Notebook: a VH/VL Binder against a Nucleoplasmin-like Domain

The target is the nucleoplasmin-like domain-containing protein from Nyssaceae, the tupelo family; the sequence used may be one domain of it. The binder is an antibody Fv, a VH paired with a VL. All the structures and binding outcomes below are computed; none has been measured.

Target sequence: MVFWGMEVQPGELSVCPMIRRGAKIYITQATLGDGPTEEKCILLCAGGRLRTPPIFLCSLPAGRKDSCPLNLEIDDEVIFSVAGERSIHISGFVRE

Starting design: VH: QVQLQQSGAELVRPGTSVKMSCKAAGYTFTNYFIGWIKQRPGHGLEWIGDIDTKYGETNYNEKFKVKATLTADTSSVTAYMQLSSLTSEDSAIYYCTRATNSAFTYWGQGTLVTVSA VL: DIVMTQSPSSLAMSVGQKVTLSCKSSQSLSHGDSEFLQLAWYQQKPGQSPKMLVYFTLVRRSGVPDRFIGSGSGTDFTLTISSVQAEDLADYFCQQGKNNKFTFGAGTKLELK

Structure prediction before any mutation:
């Protein structure tokens, strides 16, 4: 198992990096990145090739809740976005 | 920076075909779809279709399914659109875009096509 | 196809005024109770390509000023400009993306008095 991480920038529609055939990404945590102080940031996920609507994954009100646990298994391309002013780091591991 | 550089303006005759290009830079080409959008004065914006740059799969607006053919070449990092059987109604600006499942995040500068007898 | 209807077709405003642009879809864009729907707003200045301002109904794109506020649900969506600036002279388009098909409204032209 190998560490994996991605910084999701606010106000951008970002595709999760390409997954090698047979590999899966397991996302276990979202953490607020550095930036100006704001009320909260919301992590959103949508299906890239499946073209599904966005799904709310977690809310991170700065200074009160700076991280949340996740339990996501990803084996296809997905889109991440942050509603708010700061980035959110998503992290976990790749199992081949 | 993300950049979509489109080919130059085209002046063409009715009944012919035209093929325009959209060269991408500043991101991983195969991670995003390329969409194509038509704009005529007074007619707003019309989505023509998009292409999955990784697998070559296309998704067309039914109105344009016969008119337009979308392709992509990963080795040259370029998407293409061919318009066939041109008429005066095809005179427009055509934009390529970096597309997602919901929106069009980056736009090329547009290719002006003028169909003139 | 989902038809997007924008109103008004044009609007003249003074700097500093609040502007509300309307966009209605012929079918609901709802998915469960989510406020984040497949609806986006674009600004197009004369002679330029469109720029996305807002996506998922209400998420402001990075670099877009705070005065641009997207909202709505169901079939009714708005883009509000809380205090219009001279540089906001443009055409504004809404766009839906439900069911892997995309349609745009006819646009609203914003002019300054």
């Amino acid at each position: 198992m190998v560490f994996w991480g991605m910084e999701v920038q606010p106000g951008e529609l970002s595709v999760c990096p390409m997954i090698r055939r047979g590999a899966k990404i397991y996302i276990t945590q979202a953490t607020l990145g550095d930036g100006p102080t704001e009320e909260k940031c919301i992590l959103l996920c949508a299906g890239g090739r499946l073209r599904t609507p966005p799904i709310f994954l977690c809310s991170l009100p700065a200074g009160r809740k700076d991280s949340c646990p996740l339990n996501l298994e990803i084996d296809d391309e997905v889109i991440f976005s942050v509603a708010g002013e700061r980035s959110i780091h998503i992290s976990g591991f790749v199992r081949e | 920076q993300v950049q979509l550089q489109q080919s130059g303006a085209e002046l063409v005759r009715p009944g012919t075909s035209v093929k325009m290009s959209c060269k991408a830079a500043g991101y991983t080409f195969t991670n995003y779809f390329i969409g194509w959008i038509k704009q005529r004065p007074g007619h707003g914006l019309e989505w023509i279709g998009d292409i999955d740059t990784k697998y070559g799969e296309t998704n067309y607006n039914e109105k344009f399914k016969v008119k337009a053919t979308l392709t992509a070449d990963t080795s040259s990092v370029t998407a293409y659109m061919q318009l066939s059987s041109l008429t005066s109604e095809d005179s427009a600006i055509y934009y390529c875009t970096r597309a997602t499942n919901s929106a069009f995040t980056y736009w090329g500068q547009g290719t002006l096509v003028t169909v003139s007898a | 196809d989902i038809v997007m209807t924008q109103s008004p077709s044009s609007l003249a405003m003074s700097v500093g005024q609040k502007v509300t642009l309307s966009c209605k879809s012929s079918q609901s864009l709802s998915h469960g109770d989510s406020e984040f729907l497949q609806l986006a707003w674009y600004q197009q200045k004369p002679g330029q390509s469109p720029k996305m301002l807002v996506y998922f109904t209400l998420v402001r794109r990075s670099g877009v000023p705070d005065r641009f506020i997207g909202s709505g649900s169901g079939t009714d969506f708005t883009l509000t400009i809380s205090s219009v600036q001279a540089e906001d002279l443009a055409d504004y388009f809404c766009q839906q993306g439900k069911n892997n098909k995309f349609t745009f409204g006819a646009g609203t032209k914003l002019e300054l008095k």

Residues are numbered sequentially along each chain as shown.

In the starting model, VH covers a positively charged patch of the target. VH Asp50 forms a salt bridge with target Arg51, VH Asp52 forms one with target Arg49, and VH Phe33 rests against both arginines. VH Lys54 pairs with target Glu77. In CDR-H3, VH Thr100 and Thr105 touch target Leu13, while VH Asn101 hydrogen-bonds to the backbone of target Gly47 and Thr52. VL covers a greasier area. VL Phe36 sits among target Ile42, Leu44 and Ala83, VL Phe56 meets target Leu13, Leu44 and Pro54, and VL Tyr55 combines packing with hydrogen bonds to target Ser81 and the backbone of target Glu12. This is the first working design.

Step 1. With phenylalanine in place of VH Asp50, predicted binding weakens. Asp50, in CDR-H2, holds target Arg51 through a salt bridge. Phe50 settles against nothing on the target, although VH Asn31 gains a contact with target Pro17. The likely reason is charge: phenylalanine has none to offer the arginine. Asp50 stays in the working design.

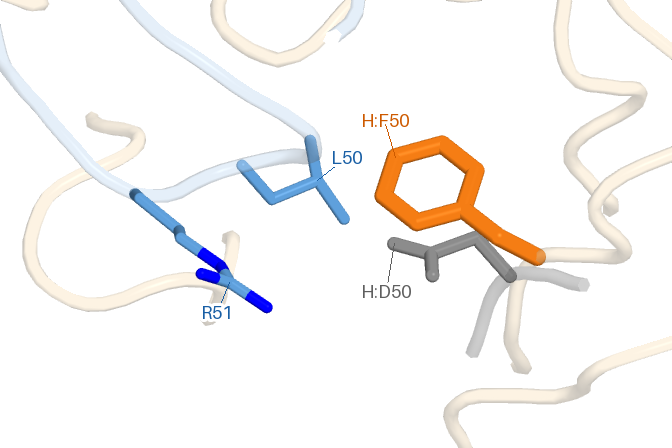
VH Asp50 to phenylalanine, with the old side chain gray, the new one orange and target Leu50 and Arg51 blue. Only one of the repeated predictions is pictured each time, with dashes for its possible hydrogen bonds; only those that persist from model to model count as bonds in the text.

Step 2. The variant with aspartate in place of VL Ser62 is likely to bind the target less avidly than the working design. Ser62, in CDR-L2, touches target Gly11 and shares a backbone-to-backbone hydrogen bond with it. Asp62 keeps both contacts but brings a negative charge close to target Glu12. Repulsion between the two acids may account for the loss. The serine is retained.

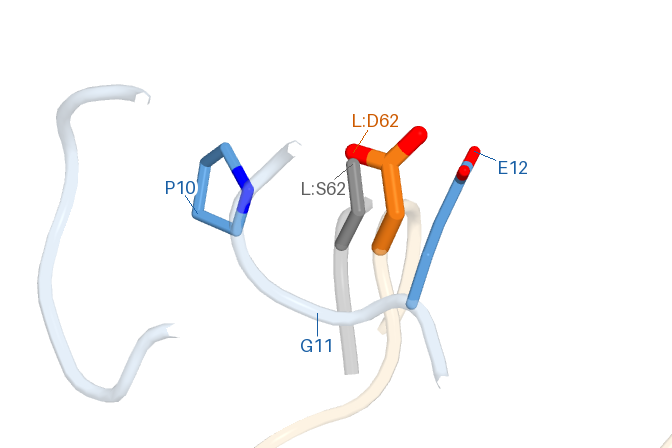
VL Ser62 to aspartate, shown with target Pro10, Gly11 and Glu12.

Step 3. The sequence containing leucine in place of VL Tyr55 is predicted to bind the target much more loosely. This framework tyrosine lies against target Gly11, Leu13 and Ser81, and its side chain hydrogen-bonds to Ser81 and to the backbone of target Glu12. The variant's binding arrangement is not predicted reliably, so its new contacts cannot be read. Leucine is greasy but cannot form side-chain hydrogen bonds, which probably contributes to the drop. Tyr55 remains.

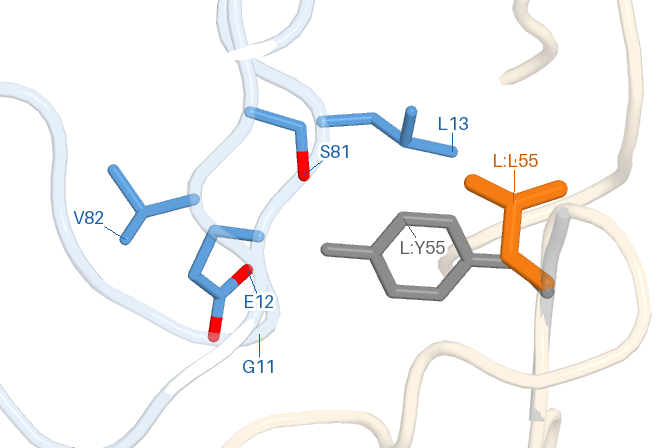
VL Tyr55 to leucine, laid onto the earlier design's pose, with target Gly11, Glu12, Leu13, Ser81 and Val82.

Step 4. As a result of leucine replacing VH Phe33, predicted affinity holds at about the same level. Phe33, in CDR-H1, lies across target Arg49 and Arg51; Leu33 only grazes Arg51. The model therefore gives up most of this contact at little apparent cost, which suggests that the aromatic ring is not essential here. The working design keeps Phe33.

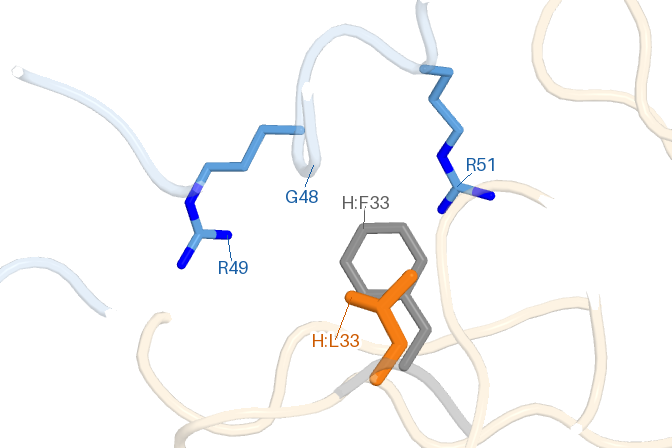
VH Phe33 to leucine, shown with target Gly48, Arg49 and Arg51.

Step 5. Methionine in place of VL Phe56, against this target: predicted unfavorable. Phe56, in CDR-L2, fits against target Leu13, Leu44 and Pro54. Met56 still reaches Leu44 and Pro54 but loses Leu13, and at a distance the salt bridge between VH Lys54 and target Glu77 disappears too. Methionine is also greasy, so the aromatic ring may be what this pocket misses. Phe56 is kept.

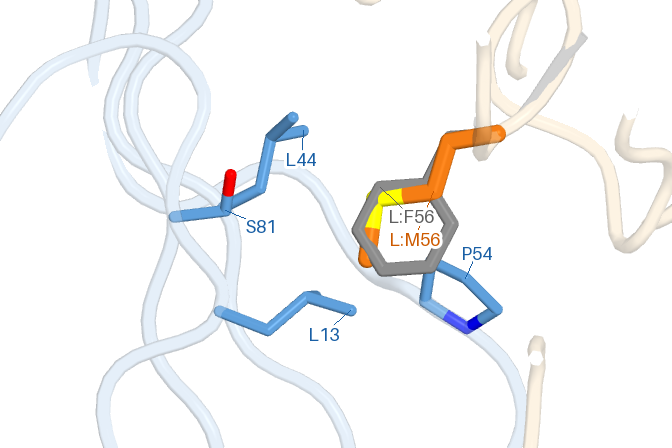
VL Phe56 to methionine, shown with target Leu13, Leu44, Pro54 and Ser81.

Step 6. With aspartate in place of VH Asn31, predicted binding improves. Residue 31 is in CDR-H1 and touches target Val15 both before and after the mutation. The new negative charge lies near target Glu77, which is also negative and would not be expected to help. The contacts do not explain the gain. Asp31 enters the working design, and the following steps build on it.

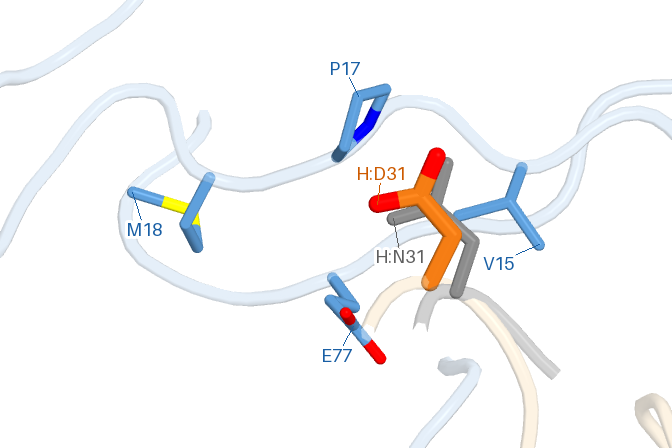
VH Asn31 to aspartate, shown with target Val15, Pro17, Met18 and Glu77.

Step 7. The variant with alanine in place of VH Asp50 is likely to bind the target far less avidly than the working design. The mutation returns to the CDR-H2 position of step 1. Again the salt bridge with target Arg51 goes, and Ala50 makes no steady contact of its own. A large ring and a small methyl group both fail here, consistent with a need for negative charge opposite the arginine. Asp50 stays.

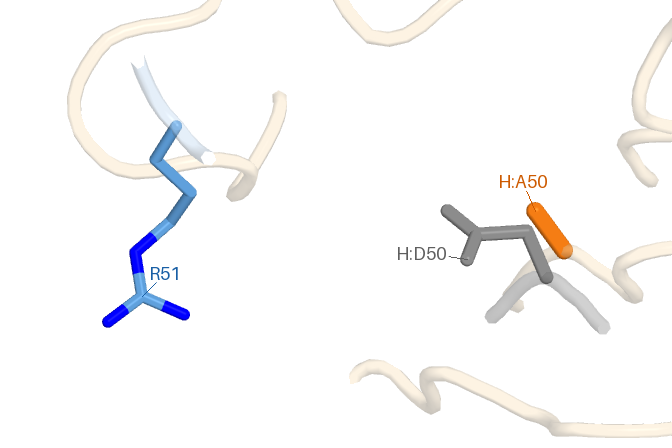
VH Asp50 to alanine, shown with target Arg51.

Step 8. The sequence containing histidine in place of VL Gln38 is predicted to bind the target much more loosely. Gln38, in CDR-L1, lies against target Pro53. His38 moves to Pro54 and hydrogen-bonds to the backbone of target Thr52. Other contacts shift as well: VH Phe33 leaves Arg49 and Arg51, while VH Lys54 gains a hydrogen bond to the backbone of target Met18 and VH Tyr55 meets target Arg21. With gains and losses mixed, the contacts give no clear reason for so large a fall. Gln38 is retained.

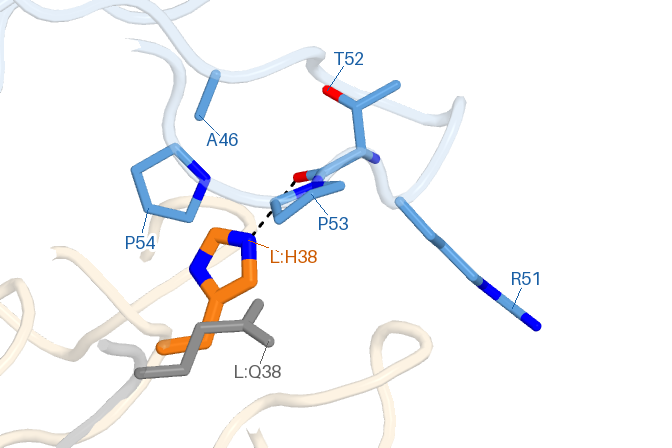
VL Gln38 to histidine, shown with target Ala46, Arg51, Thr52, Pro53 and Pro54.

Step 9. As a result of threonine replacing VH Asp52, predicted affinity decreases. Asp52, in CDR-H2, forms a salt bridge with target Arg49. Thr52 carries no charge and only brushes target Arg51. VH Glu57 takes up a salt bridge with Arg49 in its place, and VH Phe33 reaches target Gly48, yet the prediction still falls. Losing the original acid beside Arg49 is the probable cause. Asp52 remains.

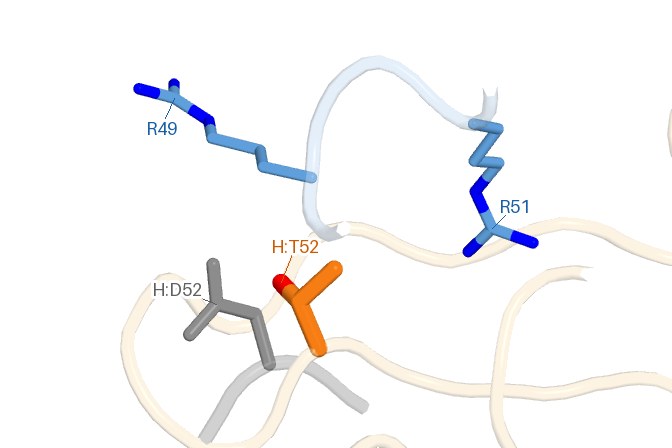
VH Asp52 to threonine, shown with target Arg49 and Arg51.

Step 10. Tryptophan in place of VL Gln38, against this target: predicted unfavorable. Trp38 touches more of the target than glutamine does, spreading over Thr52, Pro53 and Pro54. Meanwhile VH Asn101 loses its hydrogen bond to the backbone of Thr52. Taken with step 8, this suggests that the position suits glutamine's flexible polar chain better than an aromatic ring, even one with more contact. The glutamine stays.

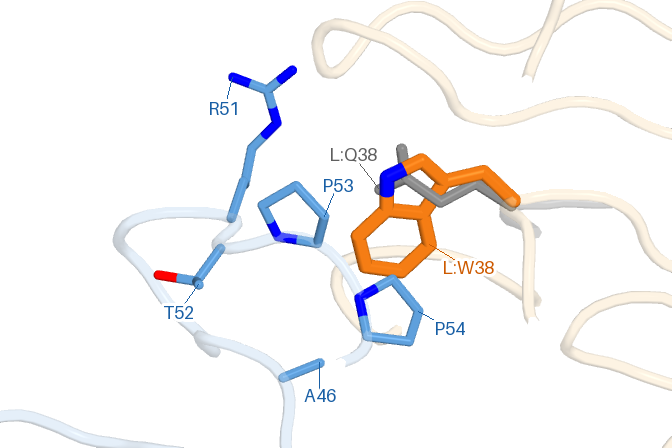
VL Gln38 to tryptophan, shown with target Ala46, Arg51, Thr52, Pro53 and Pro54.

Step 11. With alanine in place of VH Thr100, predicted binding improves greatly. Residue 100, in CDR-H3, touches target Leu13 before and after. Elsewhere, the backbone of VH Asn101 gains a hydrogen bond to target Arg51, and VL Phe36 gains Pro54 while losing Ala83; VL Phe56 loses Leu44. Removing a polar hydroxyl beside greasy Leu13 may help, though these contacts alone hardly account for the size of the gain. Ala100 joins Asp31 in the working design.

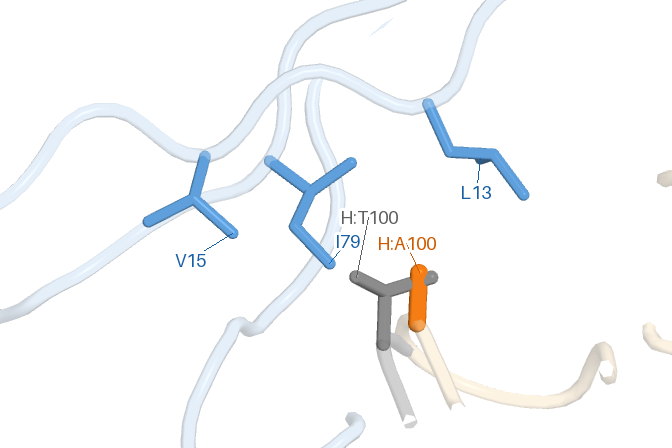
VH Thr100 to alanine, shown with target Leu13, Val15 and Ile79.

Step 12. The variant with aspartate in place of VL Asn99 is likely to bind the target about as well as the working design. This CDR-L3 residue has no steady contact with the target in either form. With no close partner, the added negative charge has little to attract or repel, which fits the flat result. Asn99 is kept.

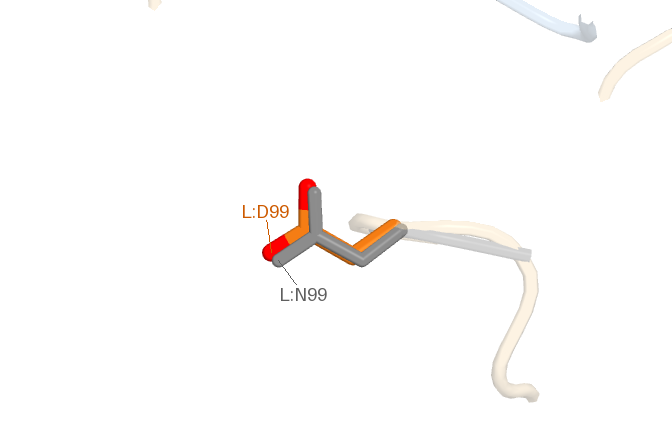
VL Asn99 to aspartate, with no target residue close enough to be drawn.

Step 13. The sequence containing valine in place of VL His31 is predicted to bind the target with nearly unchanged tightness. His31, in CDR-L1, rests against target Pro53, and Val31 does the same. Contact with a greasy proline probably needs neither the ring nor the polarity of histidine. The working design keeps His31.

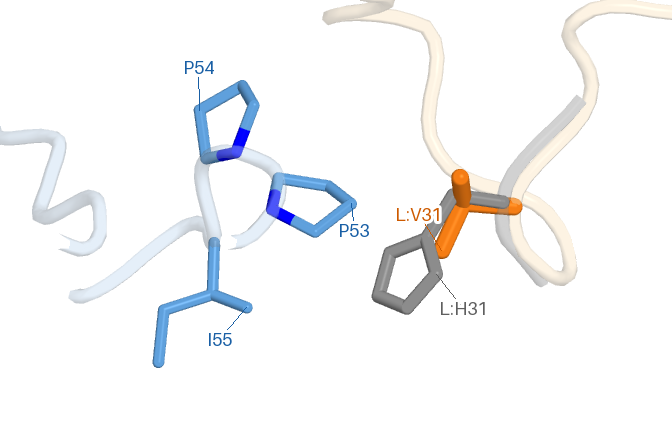
VL His31 to valine, shown with target Pro53, Pro54 and Ile55.

Step 14. As a result of isoleucine replacing VH Ala100, predicted affinity holds roughly level. Ile100 reaches further than alanine, touching target Leu13, Val15, Gly48 and Ile79. In exchange, VH Tyr32 loses its hydrogen bonds to the backbone of Leu13 and Val15, and VH Thr105 leaves Leu13. The extra greasy contact may simply offset those losses. Ala100 stays.

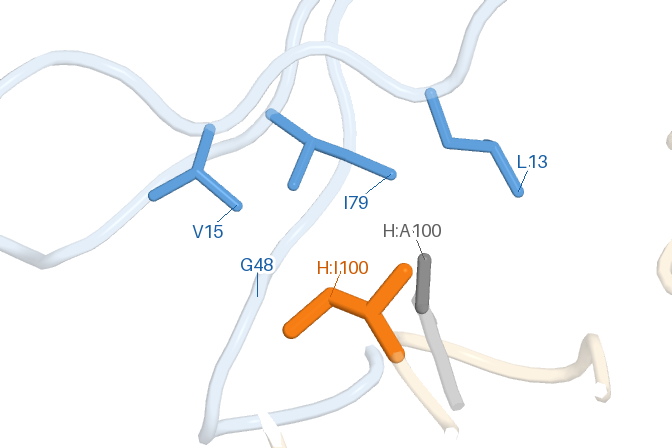
VH Ala100 to isoleucine, shown with target Leu13, Val15, Gly48 and Ile79.

Step 15. Aspartate in place of VH Tyr55, against this target: no clear predicted effect. Tyr55, in CDR-H2, lies against target Arg49; Asp55 forms a salt bridge with it instead. The backbone hydrogen bond from VH Thr30 to Arg49 is lost, as is the packing of VH Lys54 there. One plausible reading is that the new charge pairing pays for what goes missing. Tyr55 remains.

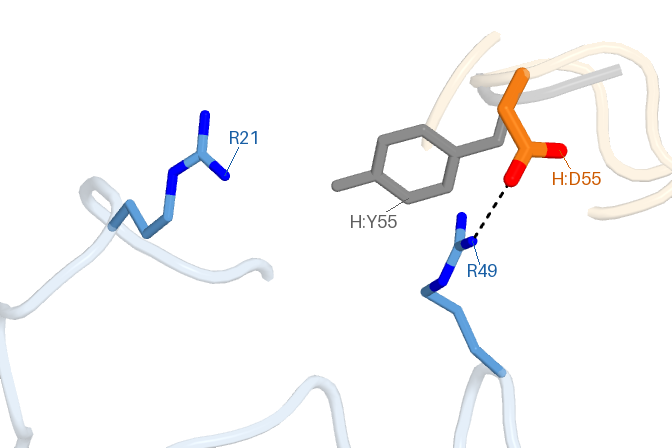
VH Tyr55 to aspartate, shown with target Arg21 and Arg49.

The best design overall is the working design from step 11. It differs from the start by two VH mutations, aspartate at 31 and alanine at 100, and is predicted to bind far better than the starting design.

Final design: VH: QVQLQQSGAELVRPGTSVKMSCKAAGYTFTDYFIGWIKQRPGHGLEWIGDIDTKYGETNYNEKFKVKATLTADTSSVTAYMQLSSLTSEDSAIYYCTRAANSAFTYWGQGTLVTVSA VL: DIVMTQSPSSLAMSVGQKVTLSCKSSQSLSHGDSEFLQLAWYQQKPGQSPKMLVYFTLVRRSGVPDRFIGSGSGTDFTLTISSVQAEDLADYFCQQGKNNKFTFGAGTKLELK

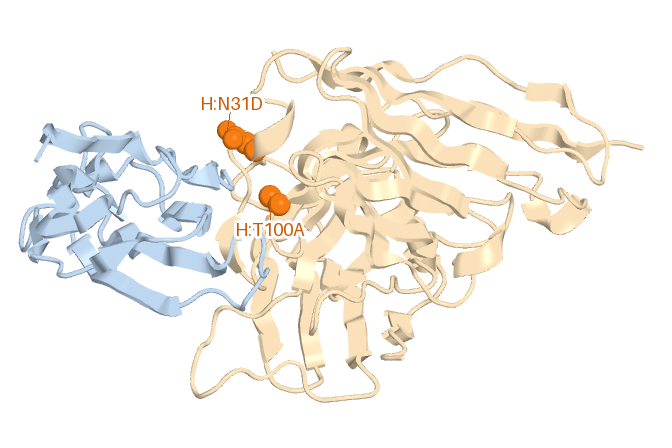
The whole final complex, target pale blue and binder pale orange, with the changed side chains as orange spheres.

What this target wants from a binder, as far as the predictions go, is acid on the VH side and well-fitted aromatic and polar groups on the VL side. They favor keeping aspartate at VH 50 and VH 52, facing target Arg51 and Arg49; every uncharged replacement tried there loses. At VH 55, tyrosine and aspartate do about equally well against Arg49. At VH 100, beside Leu13, small alanine and larger isoleucine are both predicted to serve about equally, and alanine clearly beats threonine. Aspartate at VH 31 is favored for reasons the contacts leave open.

On VL, the predictions favor tyrosine at 55, which both packs and hydrogen-bonds, phenylalanine at 56, and glutamine at 38. They advise against aromatic rings at 38 and against an acid at 62, close to target Glu12. VH 33, VL 31 and VL 99 look tolerant of the single change tried at each. More contact is not a reliable guide: tryptophan at VL 38 touches more of the target and is still predicted to bind less well.